# Tuning a minibinder against L-2,4-diaminobutyric acid acetyltransferase

An arginine on a β-strand is the most distinctive residue of this site on L-2,4-diaminobutyric acid acetyltransferase from Paenibacillus. It shares the surface with a threonine-rich strand, a helix and several loops.

Target sequence: MNSCTRKLTIRKPTAQDGAAVWKLVKHSGSLDLNSPYAYLMTCEMFAGTSAVACVEDTLVGFVTGYRKPMQLDTLFIWQIGIDPVYRGQGIGKQLLKSVLQREENADASYVEATIGPDNTASSQLFLRLADELGTTCSLTNHFEPDWFPSDTPHDAELLYRIGPLLS

Starting minibinder, 89 residues: SLYSPNMKVYKLELKIDGVEIEILVVMSKKAQKKKEVTIRVESKGKDLEITLKRDKNGNLKVKKVEEIDENGKKTEVEVKSKVEELDNN

Modelled complex:
Amino acid sequence: MNSCTRKLTIRKPTAQDGAAVWKLVKHSGSLDLNSPYAYLMTCEMFAGTSAVACVEDTLVGFVTGYRKPMQLDTLFIWQIGIDPVYRGQGIGKQLLKSVLQREENADASYVEATIGPDNTASSQLFLRLADELGTTCSLTNHFEPDWFPSDTPHDAELLYRIGPLLS
Amino acid sequence: SLYSPNMKVYKLELKIDGVEIEILVVMSKKAQKKKEVTIRVESKGKDLEITLKRDKNGNLKVKKVEEIDENGKKTEVEVKSKVEELDNN
Repeated sequence: MNSCTRKLTIRKPTAQDGAAVWKLVKHSGSLDLNSPYAYLMTCEMFAGTSAVACVEDTLVGFVTGYRKPMQLDTLFIWQIGIDPVYRGQGIGKQLLKSVLQREENADASYVEATIGPDNTASSQLFLRLADELGTTCSLTNHFEPDWFPSDTPHDAELLYRIGPLLS
Repeated sequence: SLYSPNMKVYKLELKIDGVEIEILVVMSKKAQKKKEVTIRVESKGKDLEITLKRDKNGNLKVKKVEEIDENGKKTEVEVKSKVEELDNN
């Protein structure tokens, strides 16, 4: 069956995408869910460093990120989410590349994300992106487990930093 | 394994003023061909630029480490360093 051959489109979000992003995160079971208002604001305010993937008019994936205020040459990726039906098709990489290829992001020299040690899919995505871009990825401890509330245990978060992005 | 076969993984251990910093560096095939690679990391309150260079035997070594202040000024710092290539099996 050829539902997978329908055209995937990737574009900047608008505020109107916030509800669909929120629903995708809520139903993911793995991403931290922020308020619906936070997704409306993120989709509006950080549209230039974010993207949504749609099959026809249905949102099936997203990436949110921003240029770090104290390090403007760095694009920090906050969340990436893909509808489970569409996982394994390279949509996460397409979303990241679409943001990086925008003219307004041509001066970004680094891409970062925090990724937990058990999140193999995100780890592989970032490491393979670094390889495809012909550069390095450094990994450092970023958020320690004891920085999280004691009644909600959390593994350490590693900072993945890809770059420099040259060429 | 988490890393593709074409990538090389190194563990950098730095000691700067008694502070120990550990960094994993994953190098693409293209980056491996360069004689010198510079990375920038922030760890344990330090913003560092680390220059890695291959010695005459092809082993990756730390050439220099510079600390970067809030104005972007770089100052070379004394460091004890060790670079270990990790197996990705």

The structures and every effect on binding were computed rather than measured, with each verdict resting on how a prediction scored the interface.

In the starting model, the binder's second strand paired with the target through backbone hydrogen bonds, from binder L24 to target L139 and from binder V26 to target C137. The binder's N-terminal loop lay against the target helix, and its third strand passed that arginine, R161. Each step made one change to the working design, meaning the best design up to that point.

## The N-terminal loop and the borders of the strand pairing

The first step, L2N in the binder's N-terminal loop, scored level with the starting design. Leucine had rested against target S123 and L127, whereas asparagine gave up that packing for a backbone hydrogen bond with target Q124. The two may have been of similar worth, and leucine stayed.

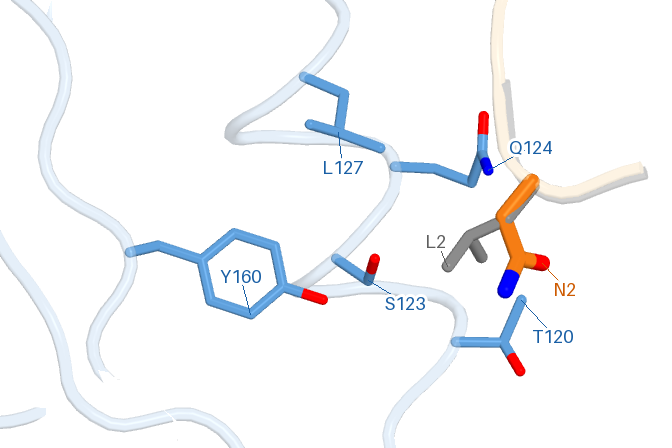
L2N is shown with the old side chain in gray, the new one in orange, and target residues including S123, Q124 and L127 in blue. Dashes in these pictures mark polar contacts in a single prediction; only those that persist from model to model count as bonds in the text.

E42K, on the binder's third strand, left the modelled interaction about the same. Glutamate only grazed target T140, and lysine merely brushed target M70, Q71 and T140. Neither was firmly engaged, which probably explains why reversing the charge mattered so little. The change was dropped.

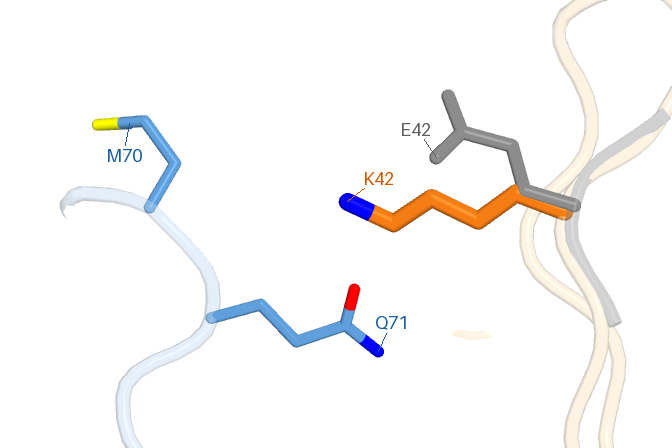
E42K is shown near target M70 and Q71.

A31V, in the binder's first helix, made no real difference to the score and was not kept. Both side chains sat against target T135, so the extra bulk found no new partner. Elsewhere, binder M27 lost its contact with target T136 at no apparent cost.

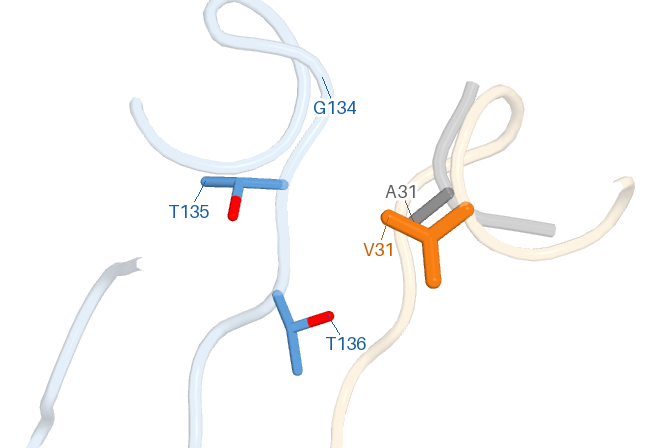
A31V appears beside target G134, T135 and T136.

With E22K, on the binder's second strand, the score again held steady. Either residue made only glancing contact with target L139 and T140, suggesting that the position was too peripheral for its charge to count. Glutamate remained.

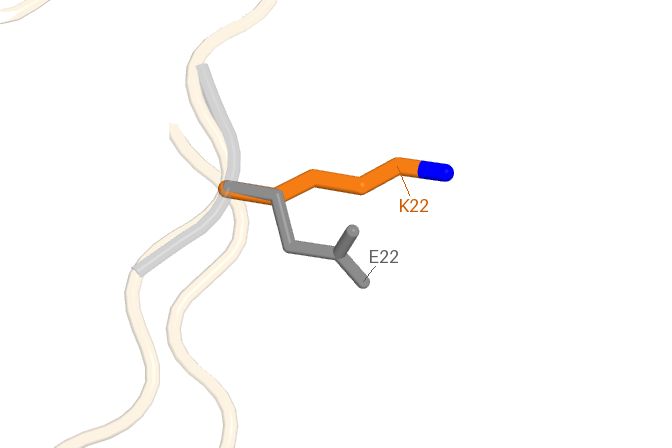
E22K is shown with no target residue close enough to be drawn.

L2P also scored on a par with the working design and was set aside. Like asparagine, proline traded the packing against target S123 and L127 for a backbone hydrogen bond with Q124. A loop so near the chain's end could presumably absorb its rigidity.

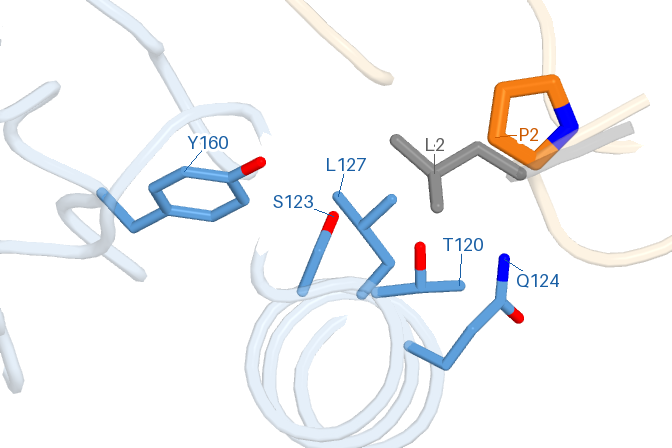
L2P is shown by target S123, Q124 and L127.

## The third strand and the loop after the second

E42P scored above the working design and was carried forward. Where glutamate had skimmed target T140, proline packed against target L159. Binder V41 also settled onto target T140, binder D47 gained a hydrogen bond to target Q71 and a salt bridge with R161, and binder R40 no longer held its positive charge close to R161.

Proline often disrupts strands because it lacks a backbone NH, but it also offers a compact nonpolar ring and restricts the backbone. Since lysine had done nothing here, those properties are a likelier explanation than simply removing the negative charge.

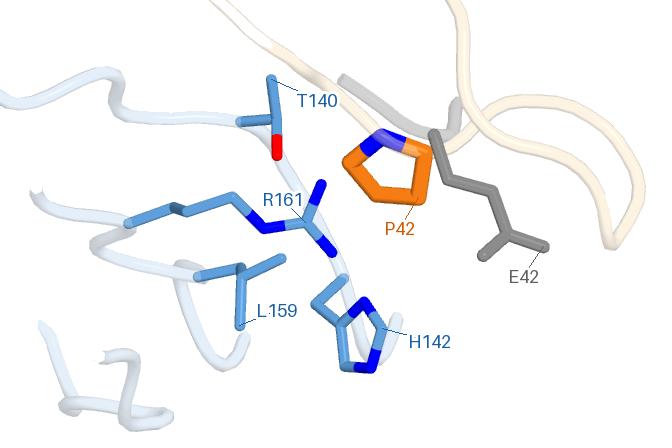
E42P is shown among target T140, H142, L159 and R161.

S28F, in the loop after the binder's second strand, made the modelled interaction weaker. Serine had nestled against target D131 and G134 and hydrogen-bonded to the backbone of G134 and T135, while its own backbone paired with T135. Phenylalanine packed against target L127, A130 and D131 but made none of those bonds. Binder Y3, M7 and A31 also lost their respective contacts with target L127, D131 and T135.

A small hydroxyl side chain suits exposed backbone, and the ring probably both sacrificed that fit and crowded out its neighbors. Serine was retained.

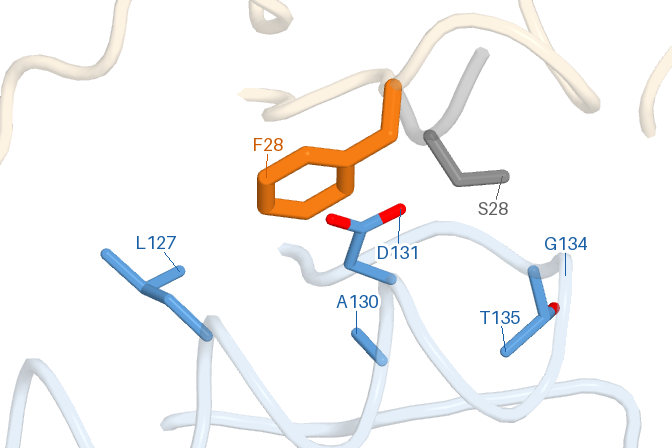
S28F is shown with target L127, A130, D131, G134 and T135.

## The target helix and the surface around T140

L2H left the score essentially where it was. Histidine exchanged leucine's packing for the familiar backbone hydrogen bond with target Q124, and binder K29 picked up a backbone hydrogen bond with target D131. The added bond brought no evident benefit, so leucine stayed.

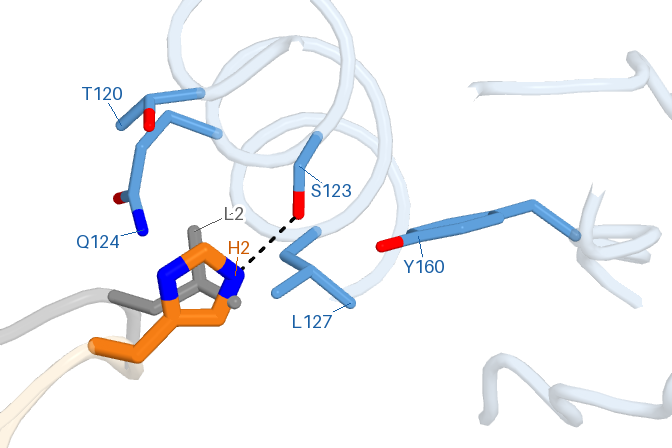
L2H appears near target S123, Q124 and L127.

For I23R, on the binder's second strand, the modelled interaction was neither stronger nor weaker. Arginine preserved isoleucine's packing against target T140 and added a hydrogen bond to it. Binder R40 gained a backbone hydrogen bond with target Y110 and binder P42 met target R161, but binder V41 left T140 and binder D47 lost its salt bridge. Gains and losses may have cancelled, and the change was not adopted.

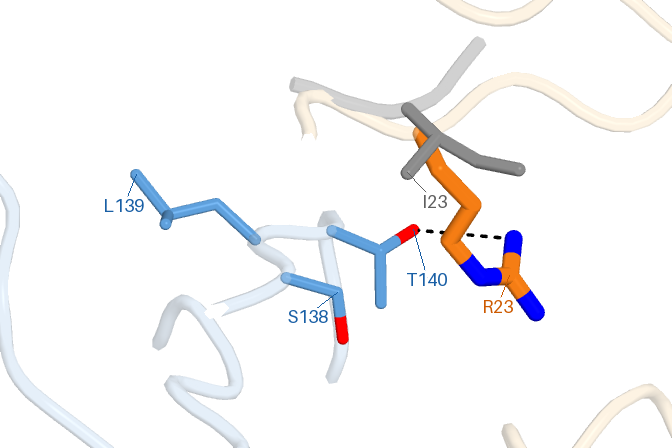
I23R is shown alongside target S138, L139 and T140.

S43I, on the binder's third strand, made the modelled interaction stronger and joined E42P in the working design. Serine had no consistent partner, whereas isoleucine packed against target T140. Binder R40 gained a backbone hydrogen bond with target Y110, and binder P42 shifted from target L159 to R161. Binder V41 lost its packing on T140, and binder D47 its salt bridge with R161.

Much of this rearrangement had also accompanied I23R without helping, which points to the new isoleucine as the likely source of the gain. Its β-branched side chain suits a strand and can cover a threonine's methyl group.

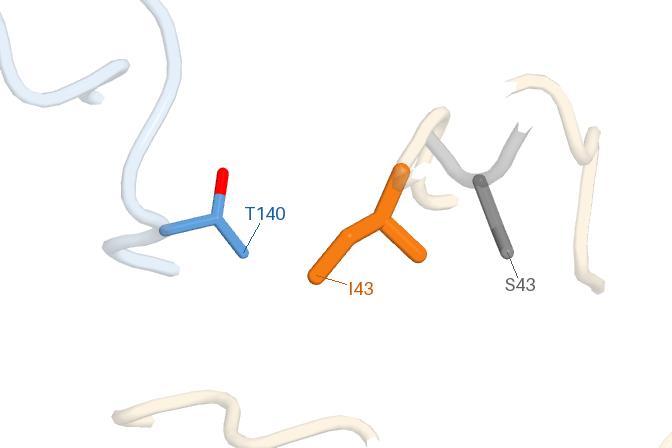
S43I is shown next to target T140.

## Along the target's strands

V41T, on the binder's third strand, scored about the same as the new working design. Valine by then lay only loosely against target S138, T140 and R161, and threonine was similarly tentative with S138, L159 and R161. Swapping a methyl for a hydroxyl apparently mattered little with so little contact, and valine stayed.

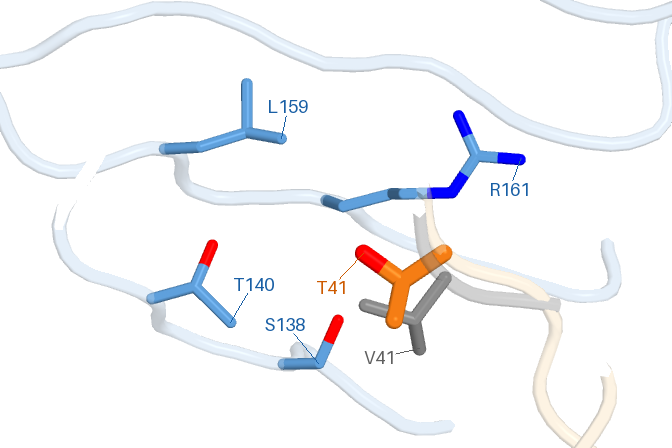
V41T is shown among target S138, T140, L159 and R161.

L24V, on the binder's second strand, produced no appreciable shift in the score and was left behind. Valine preserved both the backbone hydrogen bond and the packing with target L139. Strand pairing runs through the main chain, which may be why a shorter hydrophobic side chain sufficed.

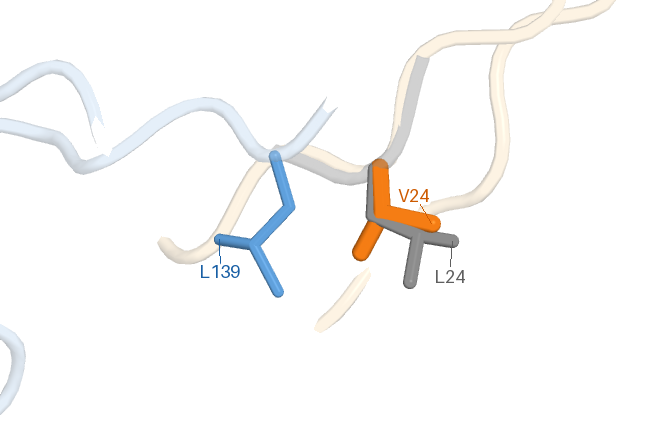
L24V appears beside target L139.

After I39L, on the binder's third strand, the modelled interaction was likewise about unchanged. Both isomers leaned on target T136, so this contact seemed indifferent to where the side chain branched. Isoleucine was kept.

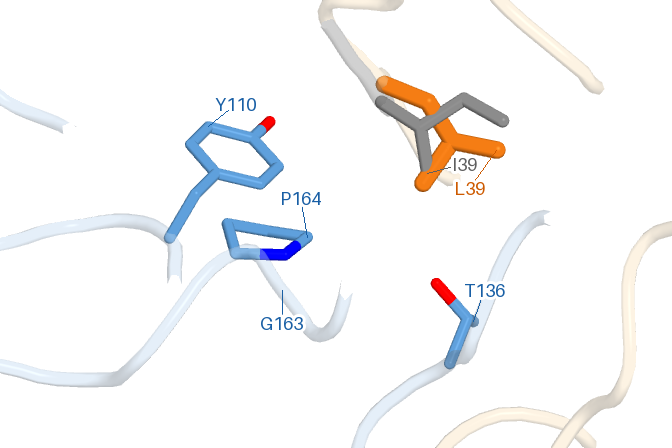
I39L is shown with target Y110, T136, G163 and P164.

## Around R161 and across to the helix

D47E, on the binder's fourth strand, scored below the working design and was discarded. Aspartate at this stage only brushed target Q71, while the longer glutamate reached target R161 and formed a salt bridge. Meanwhile, binder P42 slipped from R161 back to target L159, and binder R40 lost its backbone hydrogen bond with target Y110. The salt bridge looked attractive in isolation, but it may have drawn R161 out of a more favorable arrangement.

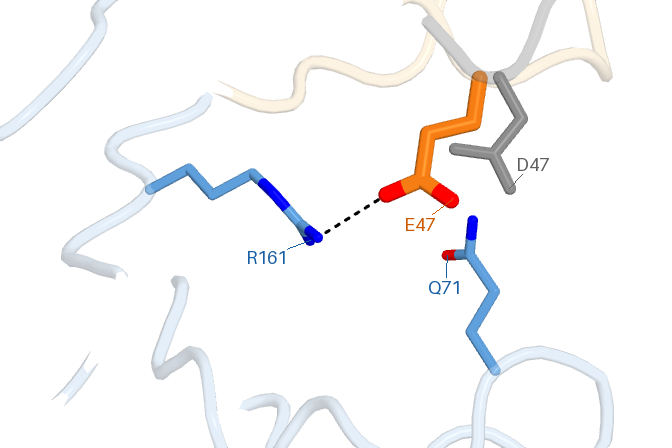
D47E is shown with target Q71 and R161.

L2I, back in the binder's N-terminal loop, scored roughly even with the working design and was not taken forward. Isoleucine maintained the packing against target S123 and L127 and extended it to Q124. Together with the asparagine, proline and histidine results, this suggested a permissive position.

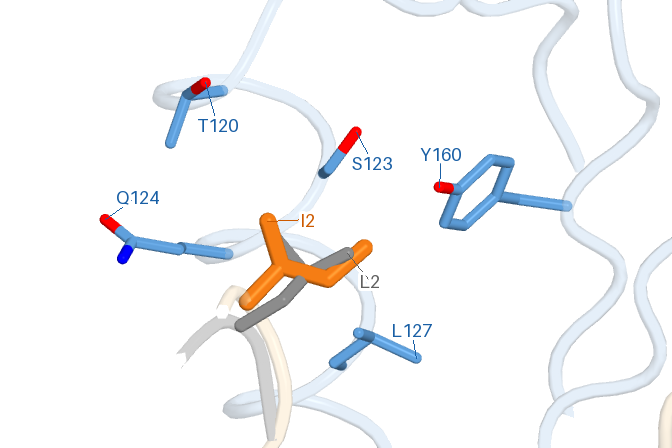
L2I is shown near target S123, Q124 and L127.

With R40F, on the binder's third strand, the modelled interaction got weaker. Arginine had formed a salt bridge with target D73, packed against Y110 and made backbone hydrogen bonds with Y110 and R161. Phenylalanine kept those backbone bonds and packed against target Q71, Y110 and R161, but could not pair with the aspartate. The wider packing apparently failed to repay the lost salt bridge, so arginine remained.

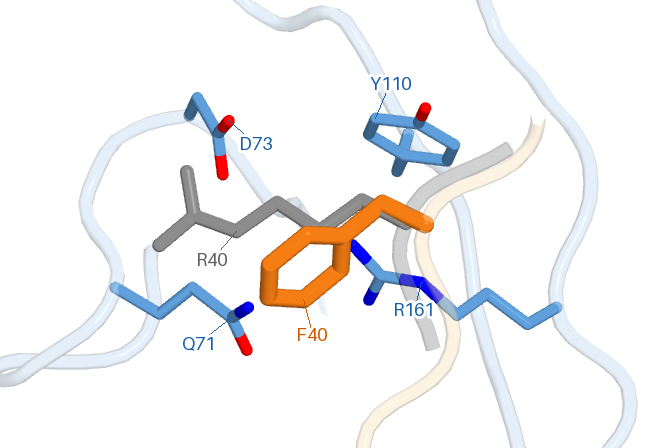
R40F is shown among target Q71, D73, Y110 and R161.

## What the interface asks of a binder

The best design overall was E42P+S43I, which scored above the start and had a confidently predicted interface.

Its sequence: SLYSPNMKVYKLELKIDGVEIEILVVMSKKAQKKKEVTIRVPIKGKDLEITLKRDKNGNLKVKKVEEIDENGKKTEVEVKSKVEELDNN

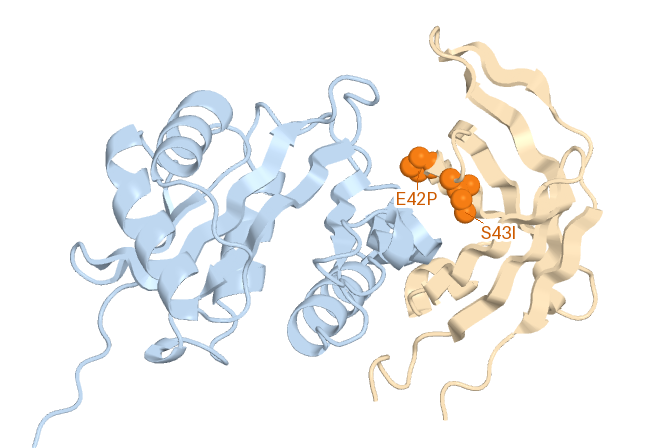
The whole final complex is shown with the target in pale blue, the binder in pale orange, and the changed side chains, P42 and I43, as orange spheres.

The predictions favor a binder that pairs a strand with target C137 and L139, here through the backbone of binder V26 and L24. Aliphatic side chains suit the surrounding contacts, with some latitude: valine served at binder position 24 and leucine at 39. In the adjoining loop, they favor a small hydrogen-bonding residue, binder S28, against the backbone of target G134 and T135.

On the binder's third strand, the preferred combination is arginine at 40 to pair with target D73, proline at 42 beside target L159 and R161, and a nonpolar isoleucine at 43 against target T140. Binder positions 2, 22, 23, 31 and 41 tolerated the changes tried without gaining from them.

The predictions argue against a bulky ring at binder position 28, against trading the charge at 40 for aromatic packing, and against lengthening the aspartate at 47 to reach target R161. Each of those changes made new contacts but gave up existing polar ones, and the modelled interaction got weaker.